A nanobody against a copper-binding protein from Erythrobacter aureus

The nanobody covers a surface of loops and strands, rich in hydrophobic side chains and bordered by a polar stretch of helix. The target is a copper-binding protein from Erythrobacter aureus, possibly just one domain of it. All structures and effects on binding here are computational judgements, and none has been measured.

Target sequence: MTNARRFSPIFVATVTPASIATGTAKNGNDYAKMQGATVQQDGKADKTMTVMAFGDQHAEVADHLIEGQPVDLAVQYDGGSLKVIGLPRAKAA

Starting nanobody: QVQLQESGGGLVQAGGSLRLSCAASGSISSDHQDTWYRQAPGKQREWVATMEPDGSTIYASSVEGRFTLSRDNAKNTVYLQMNSLKPEDTAVYYCNLADEKGEYWGQGTQVTVSS

Residues are numbered sequentially along each chain, without an antibody numbering scheme. Every mutation is in the binder, and each mutant is built from and compared with the parent, the best design so far.

True or false: E100D with E103Y would cost the binder some predicted binding. In CDR3, Glu100 grazes target Arg6, while Glu103 has no steady contact. True: the mutant fares far worse and has no reliable pose. Such sparse contacts explain little, and either mutation could be responsible.

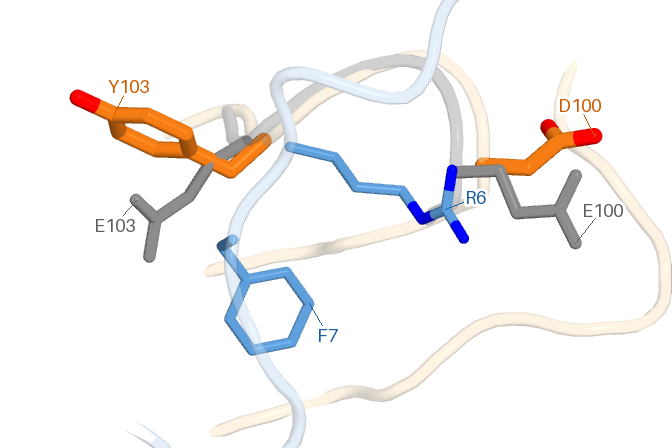
E100D and E103Y on the parent's pose near target Arg6 and Phe7, with old side chains gray, new ones orange and target residues blue. These views use one predicted model apiece and draw its polar contacts as dashes; the description keeps to bonds found in a majority of the models.

How would you describe the impact of T50Y, at a CDR2 threonine that just brushes target Ile10? Strongly negative, by prediction. The mutant cannot be placed with confidence, perhaps because a ring needs more room than the site offers.

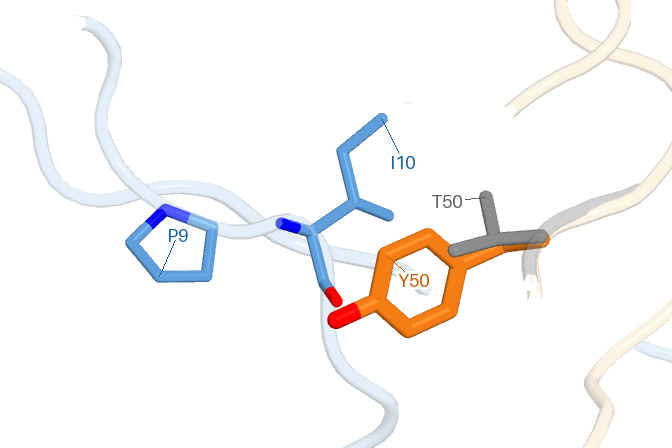
T50Y on the parent's pose, with target Pro9 and Ile10.

What is the effect of P53V, at a CDR2 proline with no steady target contact? Favourable: predicted binding improves, and this mutant becomes the parent. Val53 makes no steady contact either, so the gain may be indirect, with the loop settling differently once proline stops constraining its backbone.

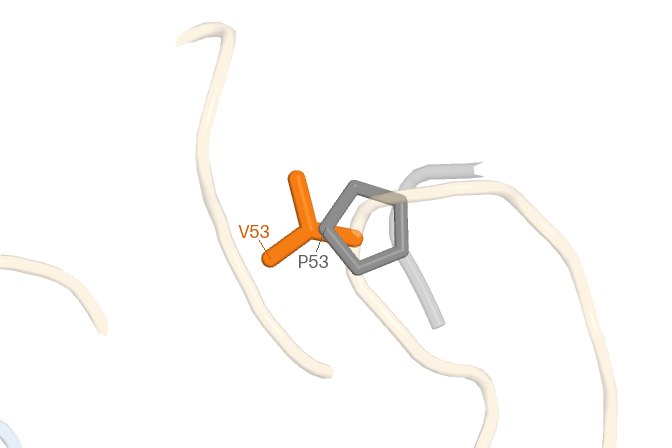
P53V, with no target residue close enough to draw.

True or false: E52L with I58L would weaken modelled binding. In CDR2, Glu52 lightly touches target Ile10 and Phe11, and Ile58 rests against both and Val12. True, binding is predicted to fall. Leu52 brushes only Ile10, while Leu58 keeps Phe11 and Val12 but loses Ile10. Isoleucine's branching may suit this patch better, though the two mutations cannot be separated.

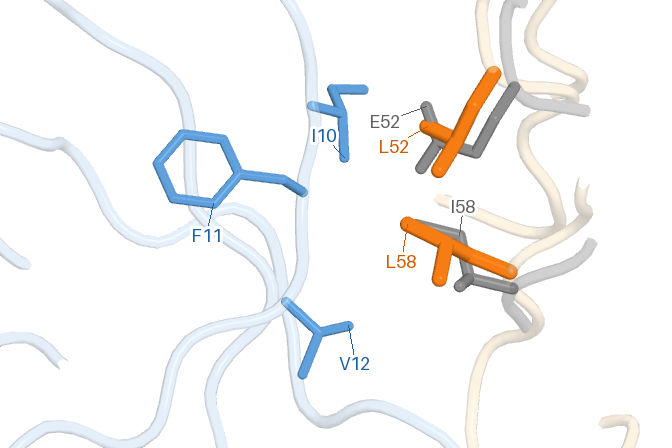
E52L and I58L with target Ile10, Phe11 and Val12.

What impact would T35L with I58W have? Thr35 in CDR1 grazes target Ile10, and Ile58 lies against target Ile10, Phe11 and Val12. A very negative one, the prediction suggests, with no dependable pose. Both replacements add bulk around Ile10 and could crowd it.

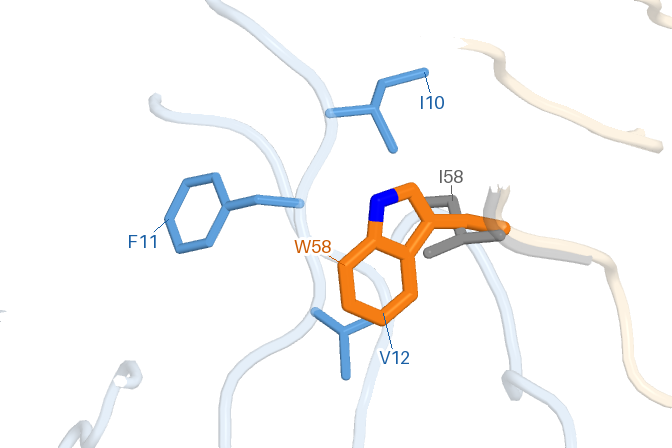
I58W on the parent's pose, with target Ile10, Phe11 and Val12.

How does Y59L with G102E affect binding? Tyr59 in CDR2 forms a backbone-to-backbone hydrogen bond with target Arg89, and Gly102 in CDR3 skims target Arg5. Unfavourably: predicted binding suffers. Leu59 keeps the bond, which needs no particular side chain, and Glu102 has no steady contact. Losing either the aromatic ring or glycine's flexibility might account for the drop.

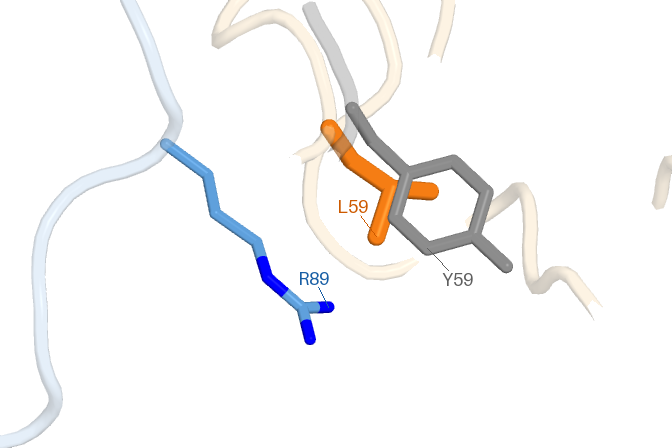
Y59L with target Arg89.

True or false: D31E with Q33E would reduce computed binding. In CDR1, Asp31 brushes target Phe7, while Gln33 nestles against target Phe7, Pro9 and Ile10 and hydrogen-bonds to the Ile10 backbone. True, and by a wide margin, leaving no trustworthy pose. Glutamate lacks glutamine's hydrogen-bond donor and brings charge to a hydrophobic spot, a plausible cause, although D31E may contribute.

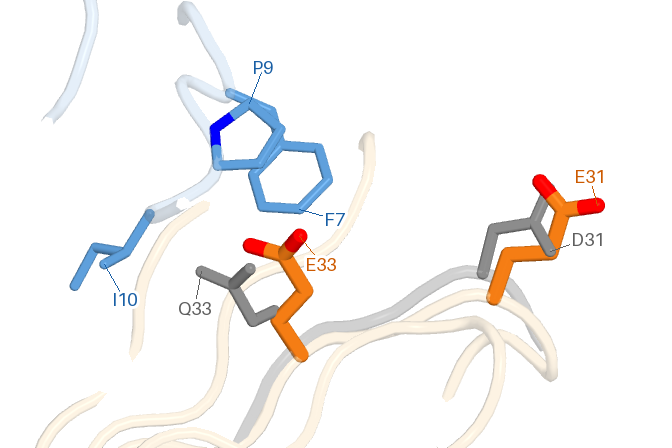
D31E and Q33E on the parent's pose, with target Phe7, Pro9 and Ile10.

How would you rate T35R with E52Y, where Thr35 grazes target Ile10 and Glu52 grazes target Ile10 and Phe11? Heavily negative in the prediction, which finds no convincing pose. A long charged side chain and a ring may be too much to fit around Ile10.

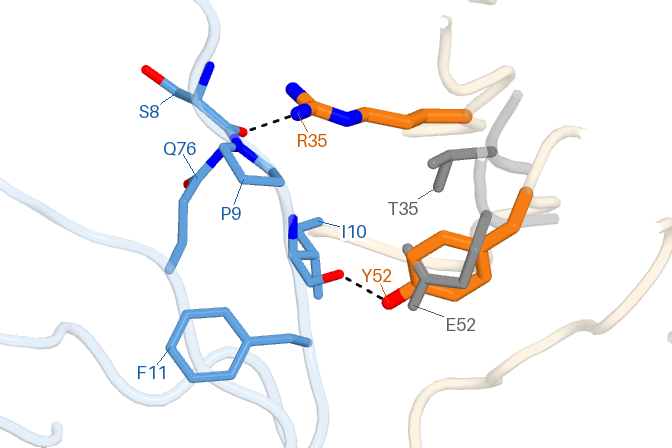
T35R and E52Y with target Ser8, Pro9, Ile10, Phe11 and Gln76.

What does T50W do, given Thr50's light contact with target Ile10? It is very unfavourable: predicted binding drops sharply and the pose becomes uncertain. Tryptophan and tyrosine each do this alone, suggesting that the light contact reflects a tight space.

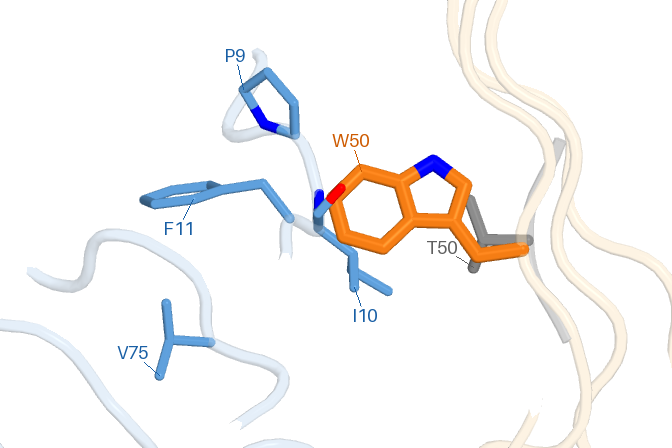
T50W on the parent's pose, with target Pro9, Ile10, Phe11 and Val75.

True or false: T35Y with Y59Q would sacrifice some predicted binding. Thr35 skims target Ile10, and Tyr59 bonds backbone to backbone with target Arg89. True: the loss is large, and no reliable pose emerges. Leucine, arginine and tyrosine at 35 all accompany steep declines, hinting at limited room, though each comes with a second mutation.

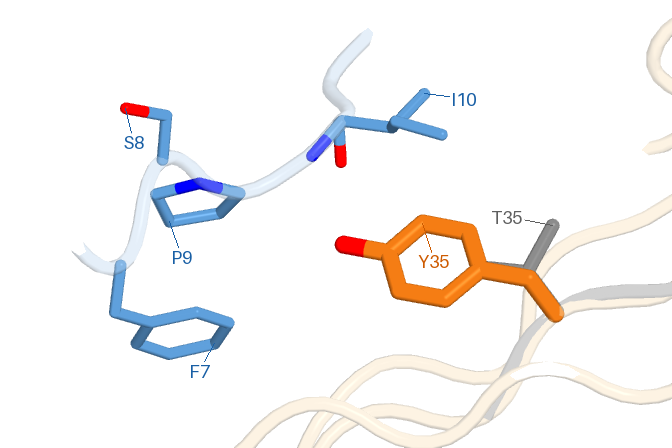
T35Y on the parent's pose, with target Phe7, Ser8, Pro9 and Ile10.

What would be the impact of Q33E with D99G? Gln33 contacts target Phe7, Pro9 and Ile10 and bonds to the Ile10 backbone, while Asp99 in CDR3 grazes Phe7. Severely negative, as computed, with the binder's placement unresolved. Q33E now appears in two such mutants, making it the likelier cause.

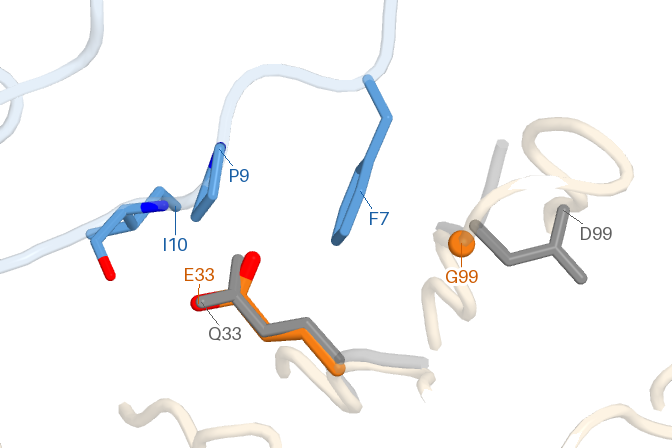
Q33E and D99G on the parent's pose, with target Phe7, Pro9 and Ile10.

How does Q33I alone affect binding, replacing the glutamine that lies on target Phe7, Pro9 and Ile10 and bonds to the Ile10 backbone? Very unfavourably: predicted binding falls steeply, without a credible pose. Isoleucine is hydrophobic like these neighbours, but its side chain cannot hydrogen-bond. Together with the glutamate mutants, this suggests the site needs glutamine's neutral amide.

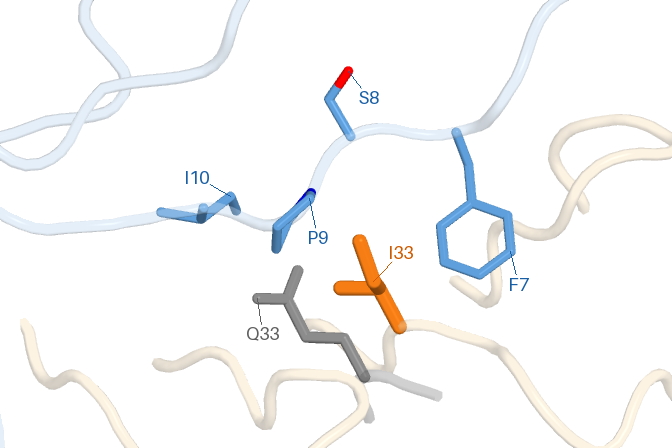
Q33I with target Phe7, Ser8, Pro9 and Ile10.

True or false: D31S with D99N, at two aspartates that brush target Phe7, would lower modelled binding. False; predicted binding stays about the same, and the parent is kept. Ser31 has no steady contact, and Asn99 still grazes Phe7. Neither negative charge seems essential.

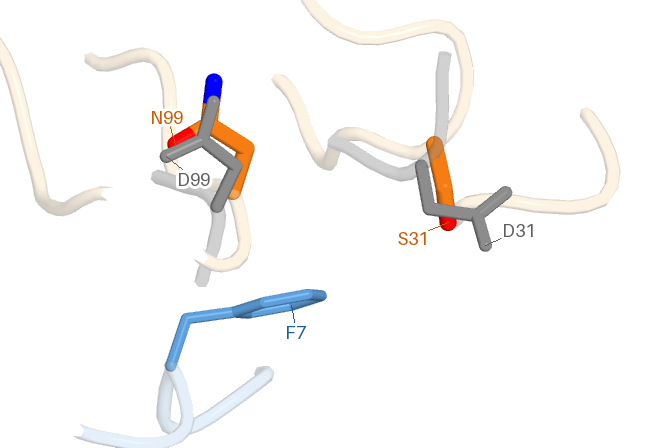
D31S and D99N with target Phe7.

How would you judge T50I with E100Y, where Thr50 skims target Ile10 and Glu100 skims target Arg5 and Phe7? Sharply negative, according to the prediction, and no firm pose is found. Even isoleucine may be too large at 50, but the tyrosine could equally be at fault.

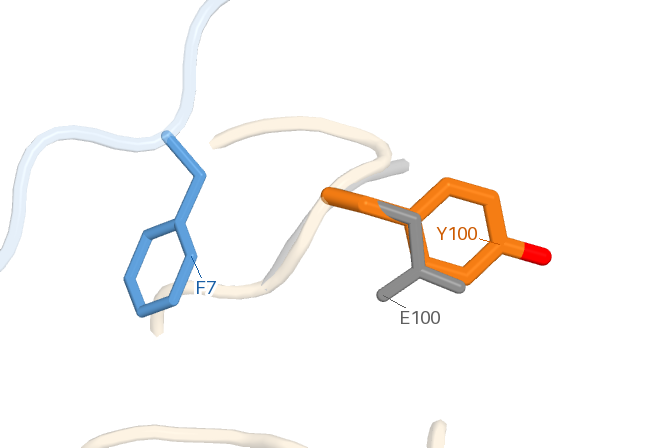
E100Y on the parent's pose, with target Phe7.

What is the effect of D31N with D99G, where both aspartates lightly touch target Phe7? Favourable: computed binding improves, and both mutations enter the parent. Asn31 and Gly99 still graze Phe7, while binder Trp47 loses its packing on target Ile10, so the contacts do not explain the gain. Charge removal alone seems insufficient, since D31S with D99N makes little difference; glycine may let CDR3 adopt a better shape.

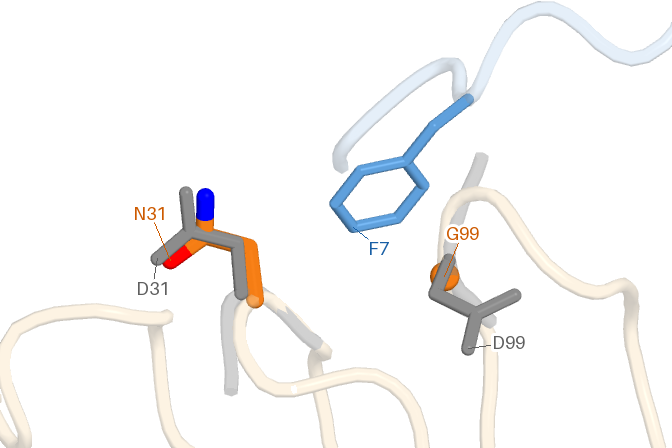
D31N and D99G with target Phe7.

True or false: T50S with A98N would cost some predicted binding. Thr50 brushes target Ile10, and Ala98 in CDR3 sits against target Phe7. False; the prediction improves, and this mutant becomes the parent. Ser50 and Asn98 keep those contacts, and binder Trp47 regains its packing on Ile10. A smaller residue at 50 may allow a closer fit, consistent with the larger ones tried, though Asn98 could supply the gain.

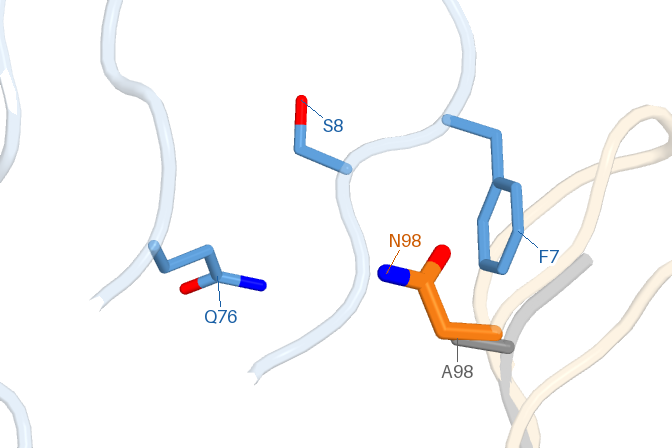
A98N with target Phe7, Ser8 and Gln76.

How would you describe the impact of Y59L with E100F? Tyr59 now lies against target Arg89 as well as bonding to its backbone, and Glu100 rests on target Phe7. Negative, by prediction. Leu59 and Phe100 preserve these contacts, but binder Ile58 loses target Ile10. Both Y59L mutants decline, so tyrosine may help position this stretch, although the mutation is never tested alone.

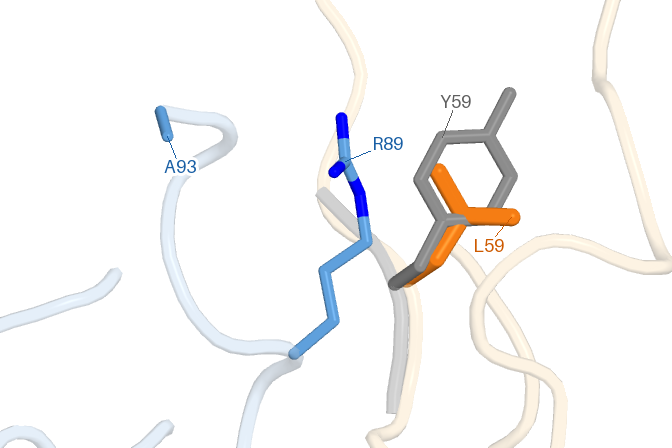
Y59L with target Arg89 and Ala93.

The best design carries P53V, D31N, D99G, T50S and A98N. It is predicted to bind far better than the starting nanobody, with a confidently modelled interface.

Final nanobody: QVQLQESGGGLVQAGGSLRLSCAASGSISSNHQDTWYRQAPGKQREWVASMEVDGSTIYASSVEGRFTLSRDNAKNTVYLQMNSLKPEDTAVYYCNLNGEKGEYWGQGTQVTVSS

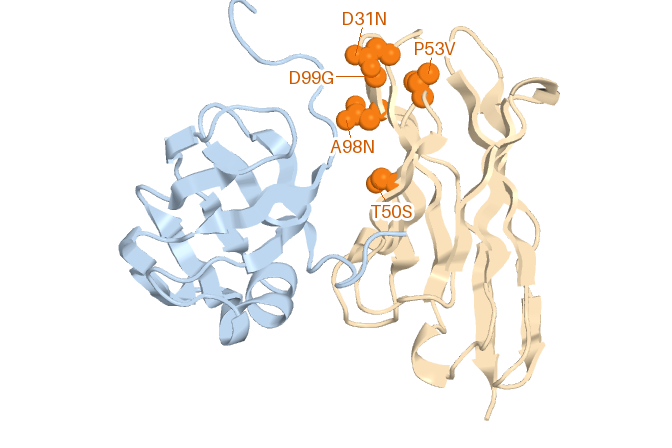
The final complex, with the target pale blue, the binder pale orange and side chains that differ from the start as orange spheres.

For this target, the predictions favor a close fit around its hydrophobic stretch from Phe7 to Val12. Binder Gln33 supplies packing and an amide that bonds to the target Ile10 backbone. Binder Ile58 provides a branched hydrophobic side chain for target Ile10, Phe11 and Val12, and binder Trp47 a broad ring for target Ile10, Ala74 and Ile85. Binder Asn31, Asn98 and Glu100 surround target Phe7, with glycine favored at 99 alongside Asn31, and valine at the outlying position 53.

Elsewhere, binder Tyr59 and Ser61 form backbone bonds with target Arg89 and Leu87, respectively, and binder Glu64 lies against Arg89. Binder Gln44 and Arg45 hydrogen-bond to target Asp56 and Gln57, while binder Glu46 sits near the like charge of target Glu60. These framework positions, including Trp47, are never varied, so their preferences remain untested.

The predictions argue most clearly against replacing binder Gln33 or putting a large ring at 50, where a small side chain is favored. Less certainly, since the evidence comes from paired mutations, they discourage added bulk at 35 and changes to binder Glu52, Ile58, Tyr59 and Glu100.